The target is the 3-deoxy-D-manno-octulosonate 8-phosphate phosphatase KdsC from Selenomonadales.

Target sequence: MKTKNAASTIAKKIKMIIFDVDGTLTNGRIFMGPEGEAMKAFSARDGMGIAMAHKAGLKSAIITGRSSRIMSRRADELKFTAVYQGCIDKRGAYEELKLKFSLKDDEIAYVGDDINDIPLIMQAGLGCAVGDAVPEVRELAQVVADAQGGNGAVREIIEFILKEQGKWDSLVGTFIGKKPVDGVGQ

Starting antibody Fv, numbered sequentially along the heavy (H:) and light (L:) chains: VH: QVQLQQSGAELVKPGASVKLSCKASGYTLTGSFMHWVKQRPGQGLEWIGEILQAIGDTNYNQIFEGKATLTVDKSSTTAYLQLSSLTSEDSAVYYCARSTDEEPYFDYWGQGTSVTVSS VL: DIVMTQSPSSLTVTAGEKVTMTCKSSQSLRGPGSAINYLTWYQQIPGQPPKLLIYWASNRYSGVPDRFTGSGSGTDFTLTISSVQAEDLAVYYCQNDFSLKFTFGVGTKLELK

Predicted complex (target, then binder):
């Protein structure tokens, strides 16, 4: 993981993590059929990372240009705080999230992979890129994961934030001490 | 060209089960949902649930959990609705209807199957 | 659950009249930053299955006559028939297709004198 000097300080303030979908929660491949996009593939490690973020008290959101009922079902399964799909302008959705949850830019992390993510990566307090993000996004991001989109990058970024907040080790510890019938859904 | 052909009317006794079919043709199943909708005589429409036709993954209206089971047979391109422990409240017309992942509205409907639960 | 409220429950009109019916959702059917309102209108002629009339609040489905117009956004939606024809005798249903649980309004019945 590559980080800029301010990333650790900002990570301590984060209250919400916002994700793009295609190329961030997925590997960026679009599985097209005659009726449109046919399927999406998600990382189970990212799913557990998101569950850990929620257990730590962080909120989660999706802002995506595509509209997908499959994504809606995955987001419900993972208990995302907000899901904004079909977004022509991602800035409008981002500003509405800030108002709805009374958030400042320095309390928000944004994770993306491509050129259309640049405005939000620059605006959010913690701009984050997956490892296979385009060079322009990687250069502008405060945090660049080693892992690729749809292959653990989101998990890696969540771990960084929770470690900087001092929450990761205690959360892992709750699973070490738990009885067999207790767990986190994914 | 898209067609949804439903099975014929069913007359069944209380406590029995019934399995309704909806044969799909004229489209590629990948990325398509089959929905089931209940309409009691003289009443409105009630969504039962959906199934991803190519995969078999389901999502139910909670009031039909335990009552309805959705399945698919991909080789025959047929979706099924099974209703268990039938009562007079289950007497209705049952429709199948199609949507896609990106376009969630129901663009094609089957002709409906009447189920009558009677002693 | 998103509750869909249709009004009126029925309309009796003369052929050629303009009719307006409404559908109100308990929550917005428009996502922030989205141009899409996930509201659908179906027409059900007696003895027939429902058929798609209007999708995404205002788009006429293929083959739907120009006299049918959908409008509205957010929580308030309207279906207008500019000049009612005999073949328009039906029940009209609105549907929320925004949430994971799809819900329908109870319908508006259109009758001619």
């Amino acid at each position: 993981m590559k980080t800029k000097n301010a990333a650790s300080t900002i990570a301590k303030k984060i209250k919400m993590i916002i994700f793009d979908v295609d190329g961030t929660l997925t590997n960026g491949r679009i599985f097209m059929g005659p009726e449109g996009e046919a399927m999406k593939a998600f990382s189970a490690r990212d799913g557990m990372g998101i569950a850990m973020a929620h257990k730590a008290g962080l909120k989660s959101a999706i802002i995506t240009g595509r509209s997908s009922r499959i994504m809606s079902r995955r987001a419900d399964e993972l208990k995302f705080t907000a899901v904004y799909q079909g977004c022509i302008d991602k800035r409008g959705a981002y500003e509405e999230l800030k108002l709805k949850f009374s958030l400042k830019d320095d309390e928000i992390a944004y994770v993306g992979d491509d050129i259309n993510d640049i405005p939000l990566i620059m605006q959010a307090g913690l701009g984050c890129a997956v490892g296979d993000a385009v060079p322009e996004v990687r250069e502008l991001a405060q945090v660049v994961a080693d892992a690729q989109g749809g292959n653990g990058a989101v998990r890696e970024i969540i771990e960084f934030i929770l470690k900087e907040q001092g929450k990761w080790d205690s959360l892992v510890g709750t699973f070490i001490g738990k009885k067999p019938v207790d767990g986190v859904g994914q | 060209q898209v067609q949804l052909q439903q099975s014929g009317a069913e007359l069944v006794k209380p406590g029995a089960s019934v399995k309704l079919s909806c044969k799909a043709s004229g489209y590629t199943l990948t990325g398509s949902f089959m929905h089931w909708v209940k309409q009691r005589p003289g009443q409105g429409l009630e969504w039962i649930g959906e199934i991803l036709q190519a995969i078999g993954d389901t999502n139910y209206n909670q009031i039909f959990e335990g009552k309805a089971t959705l399945t698919v047979d991909k080789s025959s391109t047929t979706a099924y609705l099974q209703l268990s422990s039938l009562t007079s409240e289950d007497s209705a017309v049952y429709y199948c209807a199609r949507s896609t992942d990106e376009e969630p509205y129901f663009d094609y409907w089957g002709q409906g199957t009447s189920v009558t639960v009677s002693s | 659950d998103i509750v869909m409220t249709q009004s009126p429950s029925s309309l009796t009109v003369t052929a050629g009249e303009k009719v307006t019916m409404t559908c109100k959702s308990s929550q917005s059917l428009r996502g922030p930053g989205s141009a899409i309102n996930y509201l659908t209108w179906y027409q059900q002629i007696p003895g027939q299955p429902p058929k798609l009339l209007i999708y995404w609040a205002s788009n006429r489905y293929s083959g739907v006559p120009d006299r049918f117009t959908g409008s509205g956004s957010g929580t308030d939606f309207t279906l207008t028939i500019s000049s009612v024809q005999a073949e328009d005798l039906a029940v009209y249903y609105c549907q929320n297709d925004f949430s994971l649980k799809f819900t329908f309004g109870v319908g508006t019945k259109l009758e001619l004198k």

All structures and outcomes here are computed predictions, untested by experiment.

## Variant 1

Q: What does H:T30->I in CDR-H1 do to the starting design?

A: Predicted affinity stays about the same. Threonine and isoleucine both rest against target A38, so this loop contact seems indifferent to the hydroxyl. The starting sequence remains the working design.

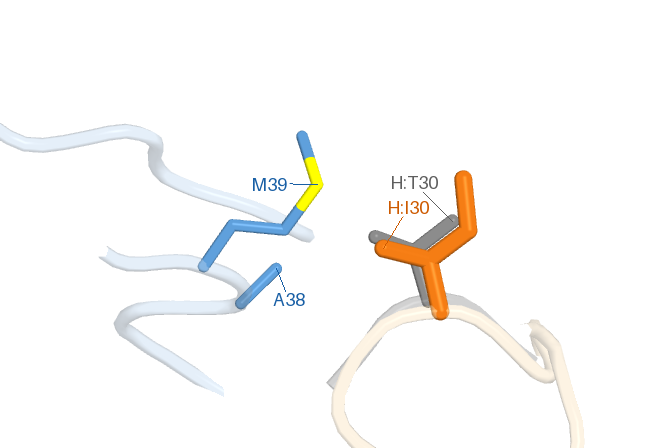
H:T30->I beside target A38 and M39, with the old side chain gray, the new one orange and target residues blue. Each close-up shows one of several predicted models, with close polar atoms joined by dashes; the text follows the consensus of the predictions, so the two can differ.

## Variant 2

Q: What follows from pairing H:D57->Y in CDR-H2 with L:P32->H in CDR-L1?

A: Predicted affinity falls sharply. H:D57 forms a salt bridge with target R73, and L:P32 lies against target Y84 and E96. Tyrosine removes the charge and histidine may loosen the loop, but the variant has no reliable pose, and neither substitution can be singled out. Both are dropped.

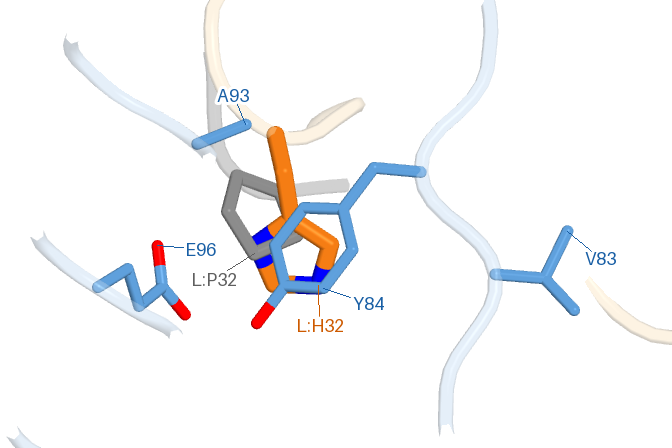
L:P32->H with target V83, Y84, A93 and E96.

## Variant 3

Q: How does the design respond to H:L52->S in CDR-H2?

A: The substitution is expected to reduce affinity greatly. Leucine only grazes target I70 and R73, and the serine variant cannot be placed with confidence. Such light contact hardly explains the loss, though leucine may support neighboring binder residues. It stays.

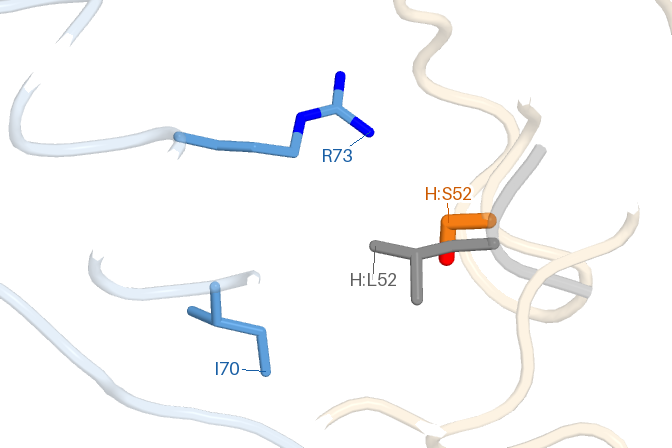
H:L52->S near target I70 and R73.

## Variant 4

Q: What happens with L:F102->L in CDR-L3?

A: There is little change in predicted affinity. Leucine packs against target R69 as phenylalanine does, suggesting that an aromatic ring is not essential. The working design keeps phenylalanine.

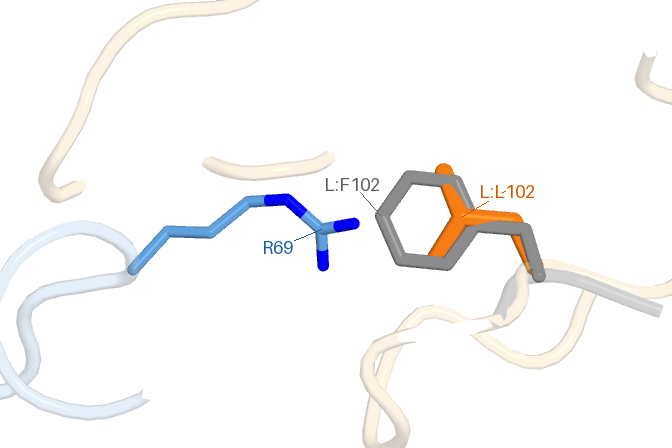
L:F102->L next to target R69.

## Variant 5

Q: What is the effect of H:T58->H in CDR-H2?

A: Predicted affinity holds roughly steady. Either residue hydrogen-bonds to target R73 through its backbone, which probably explains why the side chain matters little. Histidine is not carried forward.

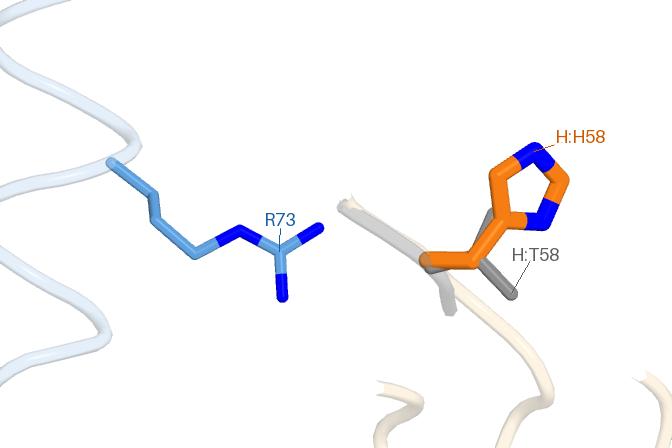
H:T58->H next to target R73.

## Variant 6

Q: How does L:L100->Q in CDR-L3 fare?

A: It is predicted to destabilize the complex. Leucine lies along the target helix at S72, R73 and D76, and its backbone hydrogen-bonds to target R69. Glutamine yields no dependable pose; its polar amide may be a poor replacement for a hydrophobic surface. Leucine is retained.

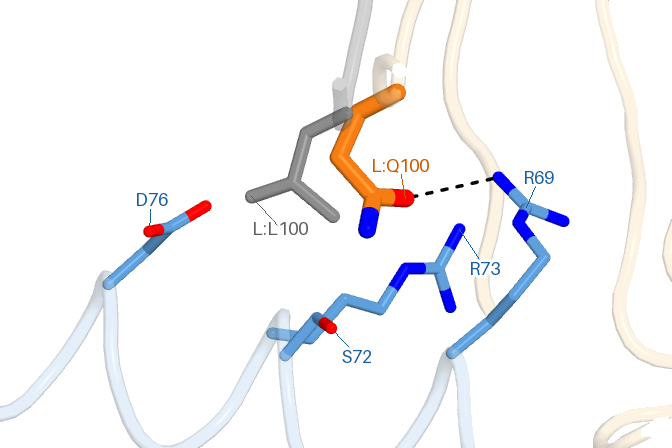
L:L100->Q with target R69, S72, R73 and D76.

## Variant 7

Q: What comes of H:E50->Y in CDR-H2?

A: Predicted affinity decreases steeply. Glutamate both packs against target R69 and forms a salt bridge with it. The tyrosine variant's placement is uncertain, but a bulky, neutral ring would remove that charge pairing and could crowd the arginine. The working design is unchanged.

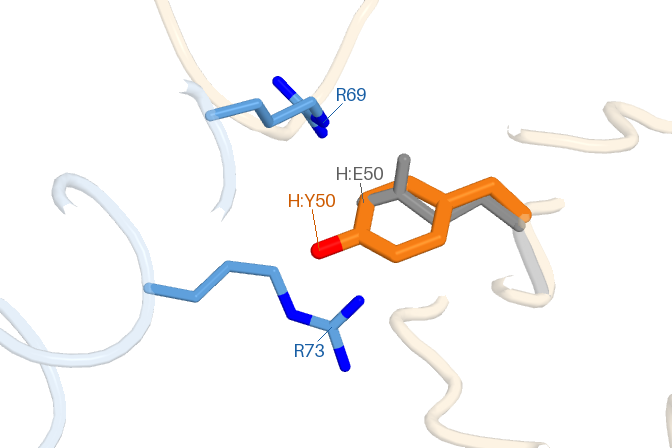
H:E50->Y with target R69 and R73, the variant overlaid on the earlier design's pose.

## Variant 8

Q: What happens when H:T30->I in CDR-H1 is combined with L:D97->T in CDR-L3?

A: The pair is expected to enhance affinity. H:I30 touches target A38 just as threonine does, and neither residue at L:97 makes a consistent target contact. Since H:T30->I alone changes little, the gain plausibly comes from L:D97->T or from the combination, though the contacts do not show how. Both substitutions enter the working design.

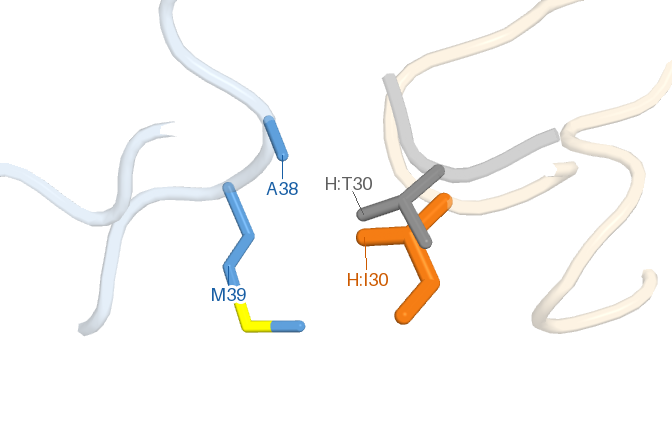
H:T30->I beside target A38 and M39.

## Variant 9

Q: What does L:G31->F in CDR-L1 do?

A: Predicted affinity rises. Glycine has no lasting contact with the target, whereas phenylalanine covers V83, Y84 and Q85 on a target strand. Elsewhere, H:I30 gains packing against target M39, H:L52 against I70 and L:S34 against G86. The ring probably buries previously unused surface and may help seat the whole Fv. This variant becomes the working design.

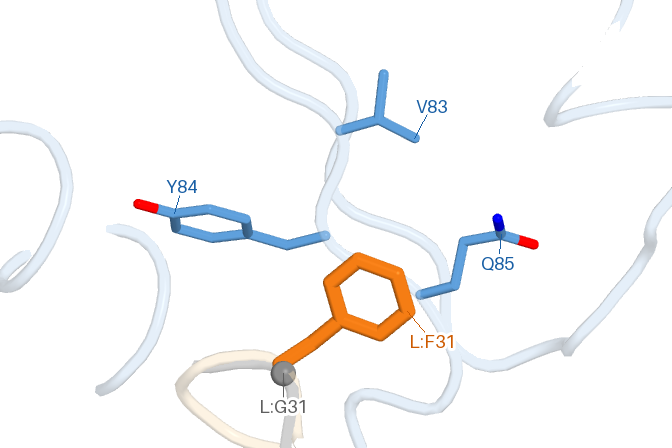
L:G31->F with target V83, Y84 and Q85.

## Variant 10

Q: What is the result of L:L100->G in CDR-L3?

A: A large drop in affinity is predicted. Glycine keeps the backbone hydrogen bond to target R69 but gives up leucine's packing against target S72, R73 and D76. H:E50 also stops packing against R69. Together with the glutamine variant, this suggests a need for nonpolar bulk here, so leucine stays.

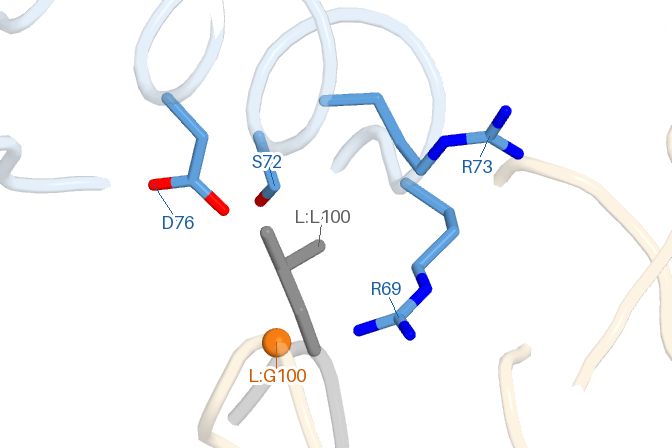
L:L100->G with target R69, S72, R73 and D76.

## Variant 11

Q: How do L:G33->L in CDR-L1 and L:F102->E in CDR-L3 fare together?

A: They are predicted to destabilize the complex severely. L:G33 makes backbone-to-backbone hydrogen bonds with target I88 and D89; leucine loses these and touches target G92 and A93 instead. L:E102 keeps the packing against target R69 and adds a salt bridge to it.

Meanwhile, H:E50 loses a salt bridge with target R73, H:T28 leaves target P34, and L:F31 leaves target Y84. A displaced CDR-L1 or an extra charge near H:E50 could be responsible. The pair cannot be disentangled, and neither is kept.

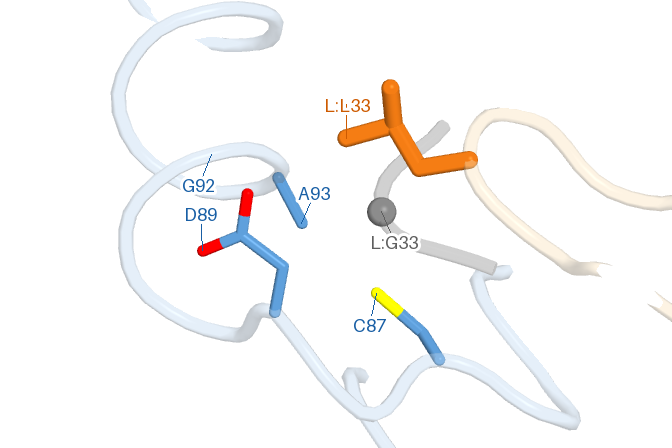
L:G33->L with target C87, D89, G92 and A93.

## Variant 12

Q: What follows from H:D101->L in CDR-H3 together with L:F102->Y in CDR-L3?

A: Predicted affinity falls a long way, and no trustworthy pose emerges. H:D101 packs against target S68 and I70 and hydrogen-bonds to S68 and the backbone of R69 and I70. Its carboxylate suits the exposed amides at the start of a helix, a role leucine cannot fill. However, tyrosine also adds a hydroxyl where L:F102 meets target R69, so the cause is not isolated. Both are discarded.

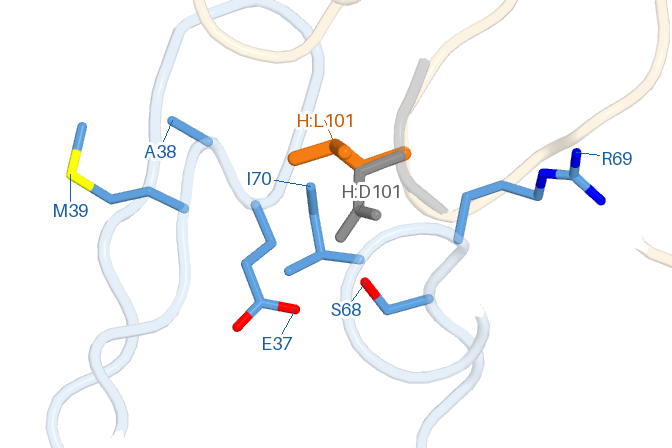
H:D101->L with target E37, S68, R69 and I70 among the residues drawn.

## Variant 13

Q: What effect does L:S34->Q in CDR-L1 have?

A: Predicted affinity decreases. Serine sits against target G86 and hydrogen-bonds to its backbone, while glutamine touches target C87 instead. Neighboring L:G33 loses its backbone bonds to target I88 and D89, suggesting that the longer side chain pushes the loops out of alignment. Serine remains.

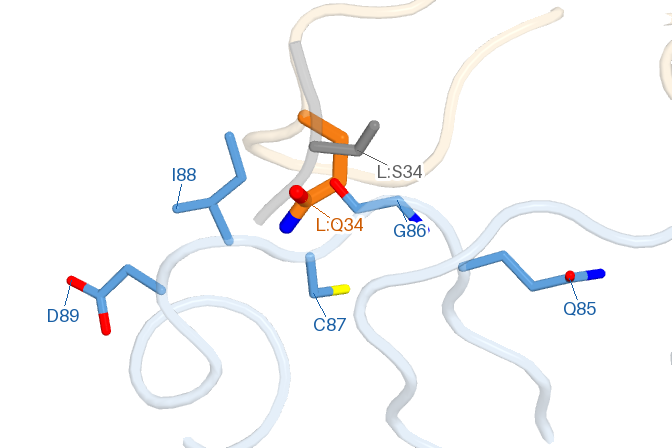
L:S34->Q with target G86, C87, I88 and D89.

## Variant 14

Q: What happens with H:F33->D in CDR-H1 plus L:S99->F in CDR-L3?

A: The combination is expected to reduce affinity substantially. H:F33 lies against target R69, I70 and R73, and the backbone of L:S99 hydrogen-bonds to R69. The variant's pose is unresolved. Aspartate sacrifices a broad packing surface despite complementing the arginines' charge, and the new phenylalanine may crowd CDR-L3. Either could matter, and neither is adopted.

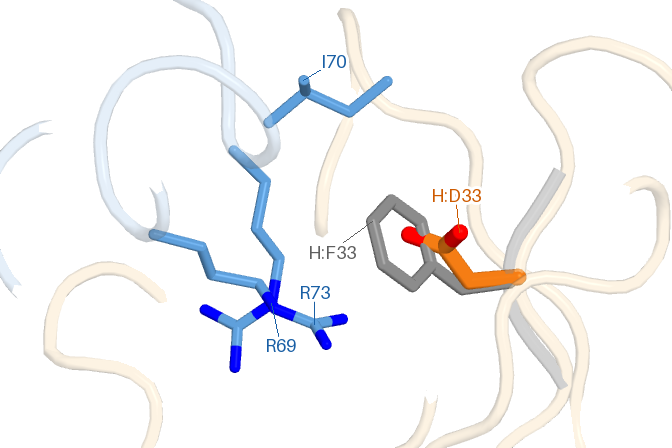
H:F33->D with target R69, I70 and R73, the variant overlaid on the earlier design's pose.

## The final design

The best design overall is variant 9, carrying H:T30->I, L:D97->T and L:G31->F. Its predicted affinity is far above that of the start, and its modelled interface is moderately confident.

Final sequence: VH: QVQLQQSGAELVKPGASVKLSCKASGYTLIGSFMHWVKQRPGQGLEWIGEILQAIGDTNYNQIFEGKATLTVDKSSTTAYLQLSSLTSEDSAVYYCARSTDEEPYFDYWGQGTSVTVSS VL: DIVMTQSPSSLTVTAGEKVTMTCKSSQSLRFPGSAINYLTWYQQIPGQPPKLLIYWASNRYSGVPDRFTGSGSGTDFTLTISSVQAEDLAVYYCQNTFSLKFTFGVGTKLELK

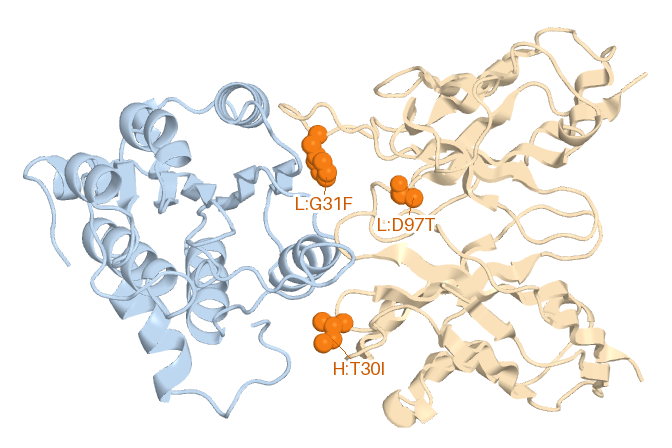
The final complex, with the target pale blue, the binder pale orange and the side chains that differ from the start as orange spheres.

## What this target wants

The predictions favor a binder that surrounds target R69, I70 and R73 with acidic and hydrophobic side chains. H:E50 and H:D57 supply salt bridges, and H:D101 bonds to the start of the helix. H:F33, H:L52 and L:L100 provide nonpolar bulk, as does phenylalanine or leucine at L:102. Of these, H:D57, H:D101 and H:F33 are changed only in pairs, so their individual importance is less certain.

Along target V83 to D89, the predictions favor an aromatic ring at L:31, followed by compact L:P32, L:G33 and L:S34, which let the backbones approach closely. H:I30 with L:T97 is also favored, for reasons the contacts leave open, while H:58 tolerates histidine.

The changes to avoid, on these predictions, are trading the H:E50 charge for a bulky ring, replacing H:L52 or L:L100 with smaller or polar residues, and lengthening L:S34. An added salt bridge is no guarantee of higher predicted affinity when existing packing and backbone bonds are lost.